Scientist: The target is a DUF4404 domain-containing protein from Chlorobiaceae: MEKQRLRELLKQLHQELEQTNTVDESTGEVLADLKEDINRLVQEETTIEDEQEGLTERLNDAVGHFEEDHPKLSMVMQHVLDSLARMGF

The starting minibinder is: SVIAELSMAMVAATQAVYQNPTPETFAQARRVRDQTERALAALRALPESDRVRAGKRWLELLLDRAGRLEERERRLASQ

This is the structural model for those sequences.
């Protein structure tokens, strides 16, 4: 149940990241880094166990970059963080 | 668990602030912050272990989220 919820949230985050546009260079760099990390997880090229510490740090930082102009994306990121906390990471 | 409950409460408080930044929604966020601080203080009183370290990391992340909401409140109040 928790693993399936995380999988669904990561797919949703991937979709939101692909649909997000920004003109701010700093935010664009955060967006690009996240797209790559999330895509590797969705494609199963790596595992959440191997990536969770770096992903947690990166998502926590990214929430601030997106919260004013992309609140939906920011909320999806926070749901991913919540799912990681529930899994005991 | 306490951490999972606080994480969910912080998500709910954040969503409420995003939808409607009012004294009421910011007060909800402050209540979650206070609960998170108490939980962190309780963990700091325990002997170190992998589980205690992980719990402190999560509670500190939640406090960072609360701090960003408090900063947003201050910005709005200065208008």
């Amino acid at each position: 149940m928790e693993k399936q919820r995380l999988r669904e949230l990561l797919k949703q985050l991937h979709q939101e990241l692909e649909q997000t546009n920004t003109v701010d260079e700093s935010t664009g760099e955060v967006l690009a880094d996240l797209k790559e990390d999330i895509n590797r997880l969705v494609q199963e090229e790596t595992t959440i166990e191997d990536e969770q510490e770096g992903l947690t740090e990166r998502l926590n930082d990214a929430v601030g970059h997106f919260e004013e102009d992309h609140p939906k994306l920011s909320m999806v990121m926070q749901h991913v963080l919540d799912s990681l906390a529930r899994m005991g990471f | 668990s306490v951490i999972a409950e606080l994480s969910m409460a912080m998500v709910a408080a954040t969503q409420a602030v995003y939808q409607n930044p009012t004294p009421e929604t910011f007060a909800q966020a402050r209540r979650v912050r206070d609960q998170t601080e108490r939980a962190l203080a309780a963990l700091r009183a325990l002997p170190e272990s992998d589980r205690v370290r992980a719990g402190k990391r999560w509670l500190e992340l939640l406090l960072d989220r609360a701090g960003r909401l408090e900063e947003r409140e201050r910005r709005l109040a200065s208008q």

Where do they meet?

Colleague: Binder helices 1 and 3 lie against a largely helical site. Binder Trp58 contacts a hydrophobic patch around target Leu81 and Phe89, while binder Tyr18 sits by target Pro71 and Met75. The target also presents polar Asn60 and Gln78 and several acidic side chains. All structures and effects on binding here are computed, not measured, and rest on a prediction model's assessment of the interface.

Scientist: What does Asp64→Glu do in binder helix 3?

Colleague: It is expected to enhance affinity, and this mutant becomes the current lead. Glutamate keeps the hydrogen bond to target Asn60, and binder Arg65 gains contact with target Gln78. The longer side chain may fit better, despite approaching the like charge of target Asp61.

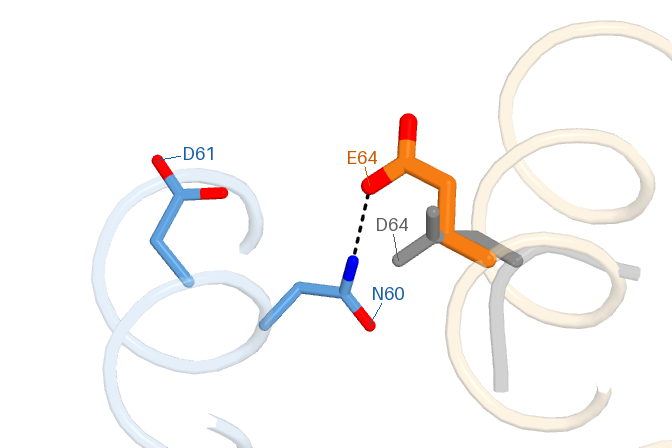
Asp64→Glu, with the old side chain gray, the new one orange, and target Asn60 and Asp61 blue. Here and below, any dashes link polar atoms that lie close in one sampled model; only those that persist from model to model count as bonds in the text.

Scientist: And Trp58→Phe with Leu61→Gly, in the same helix?

Colleague: The calculation strongly disfavors them, finding no reliable binding arrangement. Trp58 normally fills the hydrophobic patch and hydrogen-bonds to target Phe89's backbone, while Leu61 rests against target Asn60. Phenylalanine cannot make that bond and glycine has no side chain, so either could be responsible.

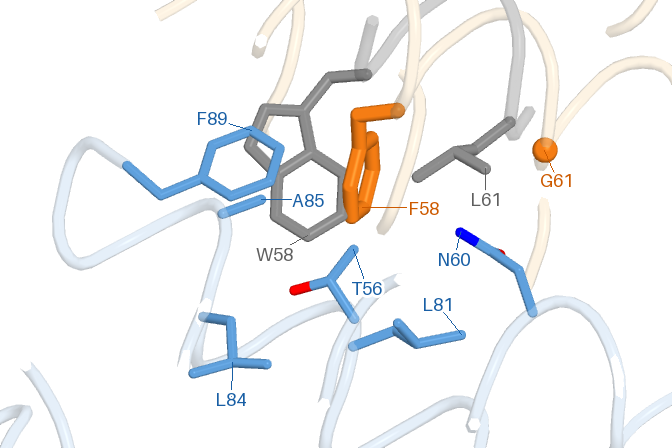
Trp58→Phe and Leu61→Gly, with target Asn60, Leu81 and Phe89.

Scientist: How about Ala4→Asp and Ser7→Lys in helix 1?

Colleague: Binding is predicted to weaken greatly, and the binder's placement becomes uncertain. In the current lead, Ala4 touches target Arg86 and Ser7 hydrogen-bonds to target Asp82. The new charges look complementary, but larger side chains may not fit.

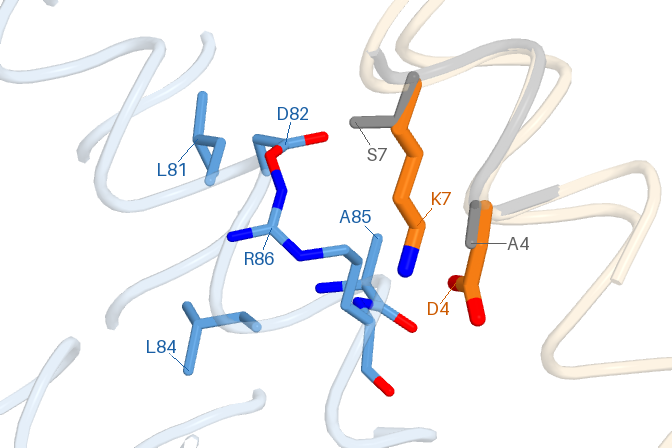
Ala4→Asp and Ser7→Lys overlaid on the earlier pose, with target Asp82 and Arg86.

Scientist: What about Val11→Gly in helix 1 with Arg57→Lys in helix 3?

Colleague: The calculation favors this mutant, making it the current lead. Lys57 keeps the salt bridge to target Glu57 and adds packing there. Gly11 gives up most of valine's contact with target Gln78 and Asp82, and the binder shifts. Its Ser7 gains hydrogen bonding to target Gln78, though its Thr14, Gln15 and Tyr18 lose some contacts.

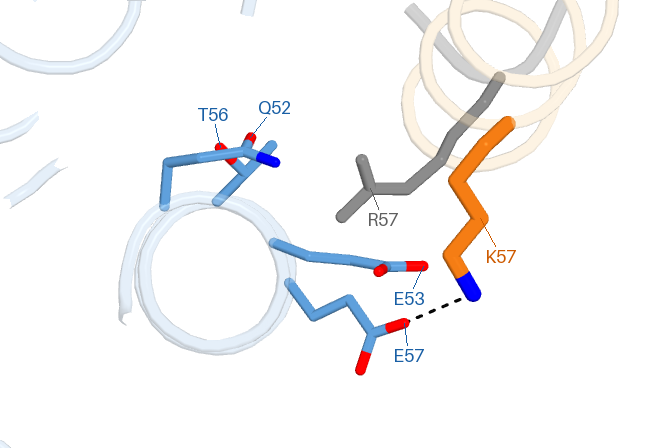
Arg57→Lys, with target Glu53 and Glu57.

Scientist: And Gln15→Val in helix 1 with Ala42→Glu in helix 2?

Colleague: They are expected to reduce affinity sharply, with no dependable pose. Gln15 only grazes target Glu67 and Ala42 has no lasting target contact, so the contacts don't explain this.

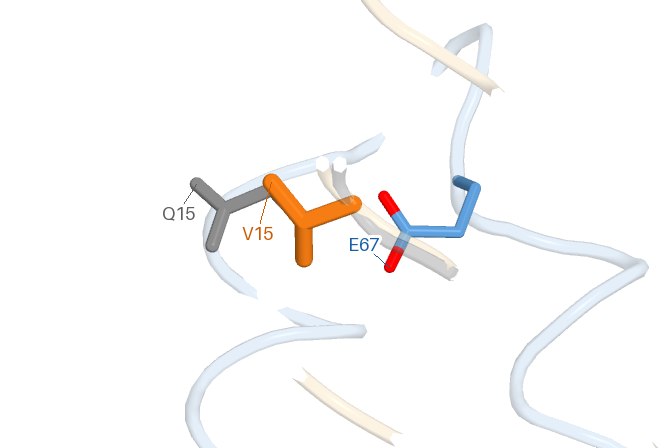
Gln15→Val overlaid on the earlier pose, with target Glu67.

Scientist: What happens with Ser7→Asn and Ala13→Val in helix 1?

Colleague: The pair is disfavored by the calculation. Asn7 still bonds to target Asp82 and reaches target Leu81 and Ala85, but loses serine's side-chain hydrogen bond to target Gln78. The backbone hydrogen bond between binder Met8 and target Asp82 also goes. Position 13 stays off the interface, though its replacement could still contribute.

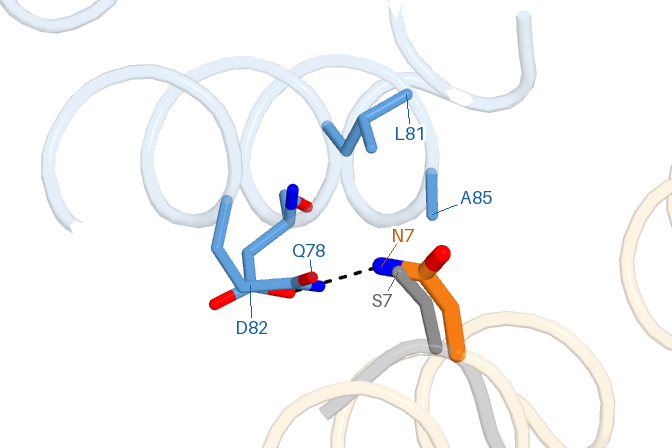
Ser7→Asn, with target Gln78, Leu81, Asp82 and Ala85.

Scientist: Staying in that helix, Val2→Ile with Gln15→Glu?

Colleague: Predicted binding is far weaker, and no convincing complex emerges. Val2 has no regular target partner, while Gln15 lies near target Glu67. Glutamate might be repelled there, but charge cannot explain the mutant with valine at 15, so the cause remains unclear.

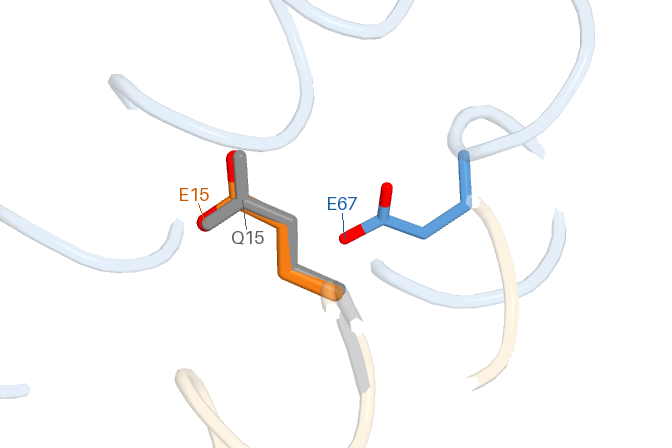
Gln15→Glu overlaid on the earlier pose, with target Glu67.

Scientist: What does Lys57→Arg do alone in helix 3?

Colleague: Predicted affinity is essentially unchanged, so lysine stays. Arginine keeps the salt bridge to target Glu57 and adds another to target Glu53. Either positive side chain seems adequate, suggesting that the earlier gain comes mainly from Val11→Gly.

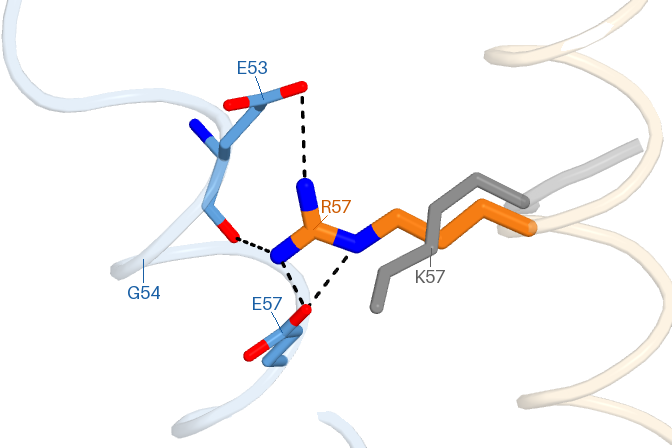
Lys57→Arg, with target Glu53 and Glu57.

Scientist: And Thr14→Tyr in helix 1 with Leu61→Gly in helix 3?

Colleague: This mutant is heavily disfavored by the calculation and cannot be placed reliably. In the current lead, Thr14 touches target Glu67, and Leu61 lies across target Thr56, Glu57 and Asn60. Tyrosine may crowd the interface, while glycine removes packing and may loosen the helix.

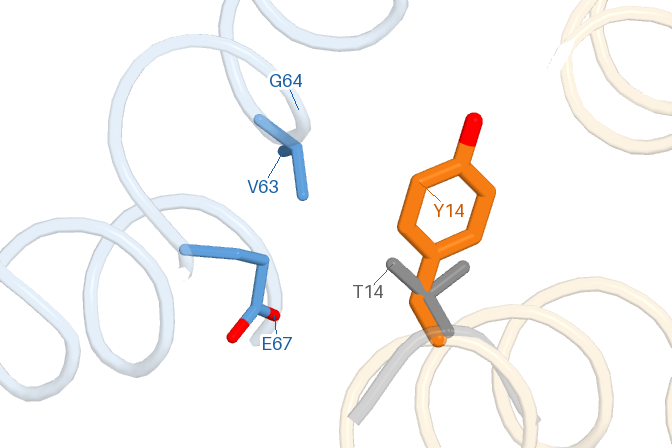
Thr14→Tyr overlaid on the earlier pose, with target Val63, Gly64 and Glu67.

Scientist: How do Ala4→Val in helix 1 and Arg72→Tyr in helix 3 fare?

Colleague: They are predicted to weaken binding. Val4 keeps alanine's contacts with target Ala85 and Arg86, but Tyr72 loses arginine's salt bridge to target Glu68. Binder Lys57 also loses its bridge to target Glu57, so poorer charge pairing is a plausible cause.

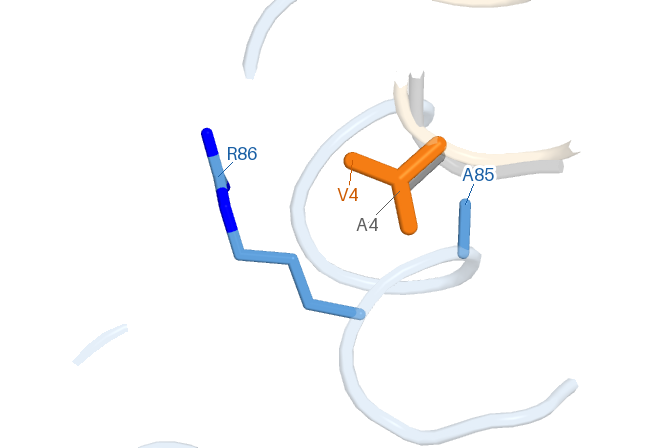
Ala4→Val, with target Ala85 and Arg86.

Scientist: What about Ile3→Val and Gly11→Thr in helix 1?

Colleague: Binding is predicted to strengthen, and both replacements enter the current lead. Position 3 still just brushes target Ala85. Where glycine hardly reaches the target, Thr11 nestles against its Gln78 and Asp82, hydrogen-bonding to the latter. Binder Thr14 regains target Gln78 as binder Ser7 lets go of it. Threonine's hydroxyl may suit this polar spot better than the starting valine's methyl group, though its effect isn't isolated.

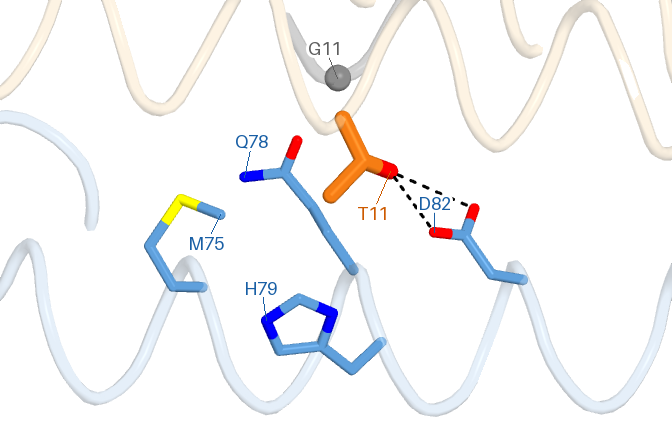
Gly11→Thr, with target Gln78 and Asp82.

Scientist: And Thr11→Tyr in helix 1 with Trp58→Leu in helix 3?

Colleague: Expected affinity falls steeply, leaving no trustworthy pose. Tyrosine may be too large for threonine's place beside target Gln78 and Asp82. Leucine cannot reproduce tryptophan's hydrogen bond to target Phe89 and probably covers less of the hydrophobic patch.

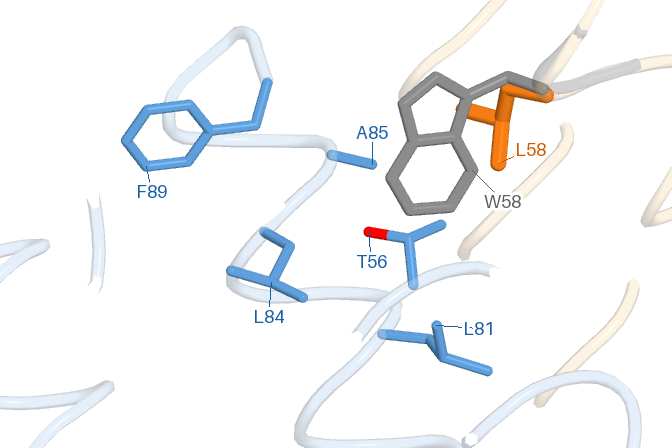
Trp58→Leu overlaid on the earlier pose, with target Leu81, Leu84 and Phe89.

Scientist: What do Leu61→Lys and Arg65→Lys do in helix 3?

Colleague: The calculation disfavors them. Both positions still contact target Asn60, and Lys61 adds a salt bridge to target Asp61. However, Lys65 lacks arginine's hydrogen bond to target Gln78, and binder Thr14 loses that partner too. Even further salt bridges to target Glu67 and Glu68 apparently don't compensate.

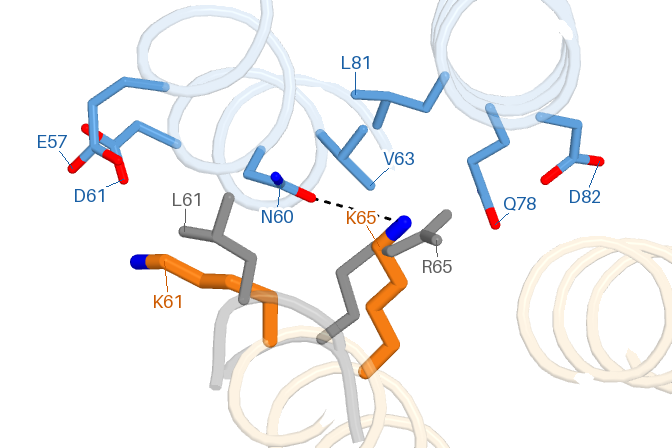
Leu61→Lys and Arg65→Lys, with target Asn60, Asp61 and Gln78.

Scientist: How about Tyr18→Met in helix 1 with Lys57→His in helix 3?

Colleague: That combination is expected to reduce affinity. Tyr18 hydrogen-bonds to target Glu67, Ser74 and Gln78, whereas methionine only leans on target Glu67 and Glu68. His57 trades salt bridges with target Glu53 and Glu57 for a hydrogen bond to the latter. Both losses could matter.

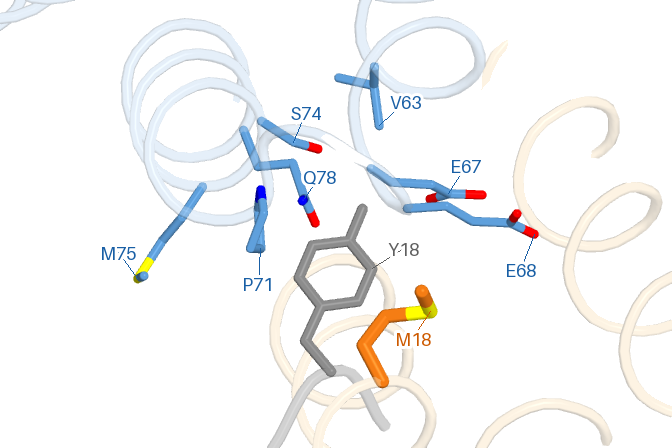
Tyr18→Met, with target Glu67, Glu68, Ser74 and Gln78.

Scientist: And Arg75→Ser alone, near the end of helix 3?

Colleague: Weaker binding is predicted. Serine loses the salt bridge to target Glu68, and binder Arg65 loses its packing against target Asn60. This peripheral charge pair appears useful.

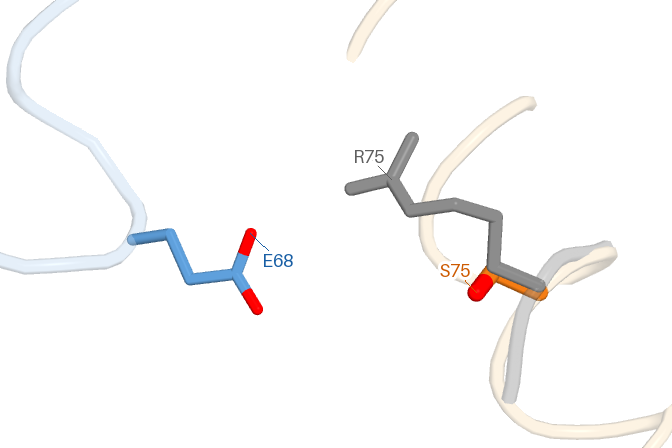
Arg75→Ser, with target Glu68.

Scientist: What happens with Ala4→Thr and Ser7→Tyr in helix 1?

Colleague: They are disfavored by the calculation. Thr4 keeps contact with target Arg86 but not target Ala85. Tyr7 exchanges the hydrogen bond to target Asp82 for packing against target Leu81 and Ala85. Binder Met8 and Thr11 also lose packing against that aspartate, suggesting that bulk disturbs the close fit.

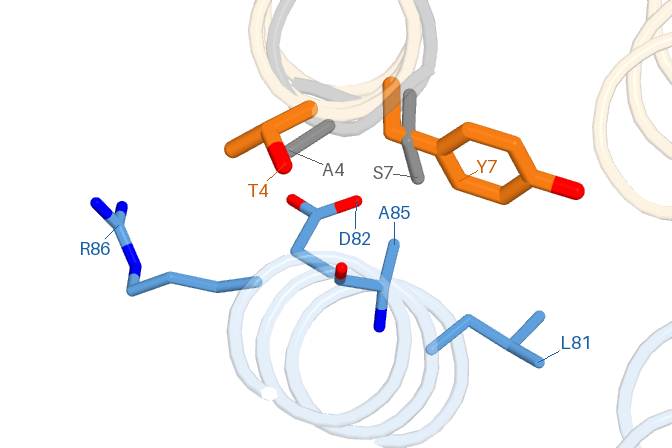
Ala4→Thr and Ser7→Tyr, with target Leu81, Asp82, Ala85 and Arg86.

Scientist: And Arg68→Tyr in helix 3?

Colleague: The calculation is about neutral, so the current lead stands. Tyrosine keeps arginine's contact with target Gly64, touches target Val63 and hydrogen-bonds to target Asn60's backbone. These additions bring no evident benefit.

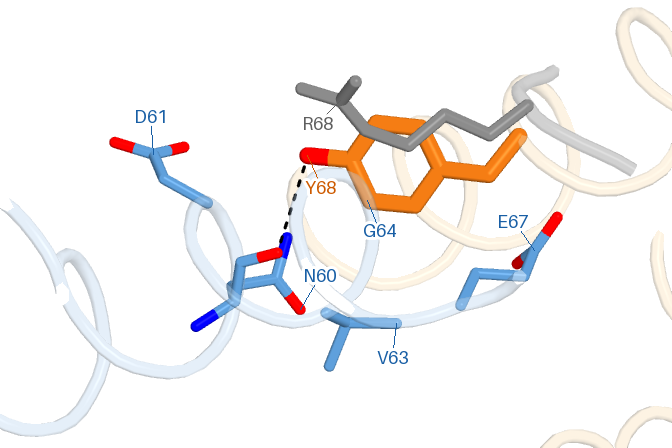
Arg68→Tyr, with target Asn60, Val63 and Gly64.

Scientist: Which design comes out best overall?

Colleague: The one carrying Ile3→Val, Val11→Thr, Arg57→Lys and Asp64→Glu. Its interface is confidently modelled, and it is predicted to bind far more strongly than the start: SVVAELSMAMTAATQAVYQNPTPETFAQARRVRDQTERALAALRALPESDRVRAGKKWLELLLERAGRLEERERRLASQ

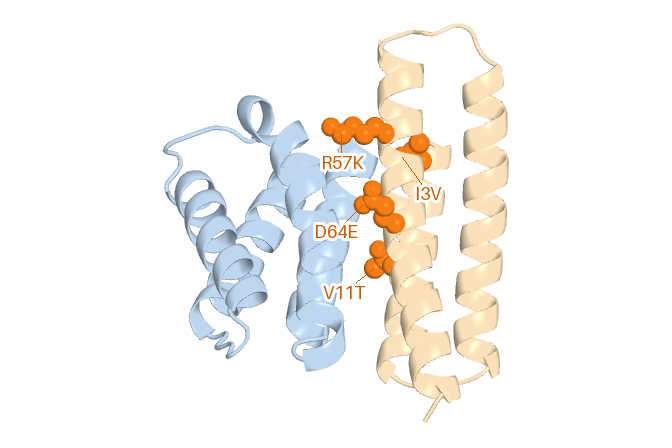
The whole final complex, with the target pale blue, the binder pale orange and side chains that differ from the start as orange spheres.

Scientist: So what does this target want from a binder?

Colleague: On binder helix 1, the predictions favor small side chains near target Gln78, Asp82 and Ala85: alanine at 4 and hydroxyl-bearing Ser7, Thr11 and Thr14. Farther along, they favor keeping Gln15 and the ring and hydroxyl of Tyr18.

On binder helix 3, they favor Trp58 on the hydrophobic patch, with Leu61, Glu64 and Arg65 around target Asn60. Lysine or arginine at 57 complements target Glu53 and Glu57, and binder Arg75 pairs with target Glu68. Binder position 68 accepts arginine or tyrosine.

They argue against bulk at binder positions 4, 7, 11 and 14, a smaller residue at 58, glycine at 61 and losing the charge at 75. Most of these warnings come from paired replacements, so the blame on any single position remains uncertain.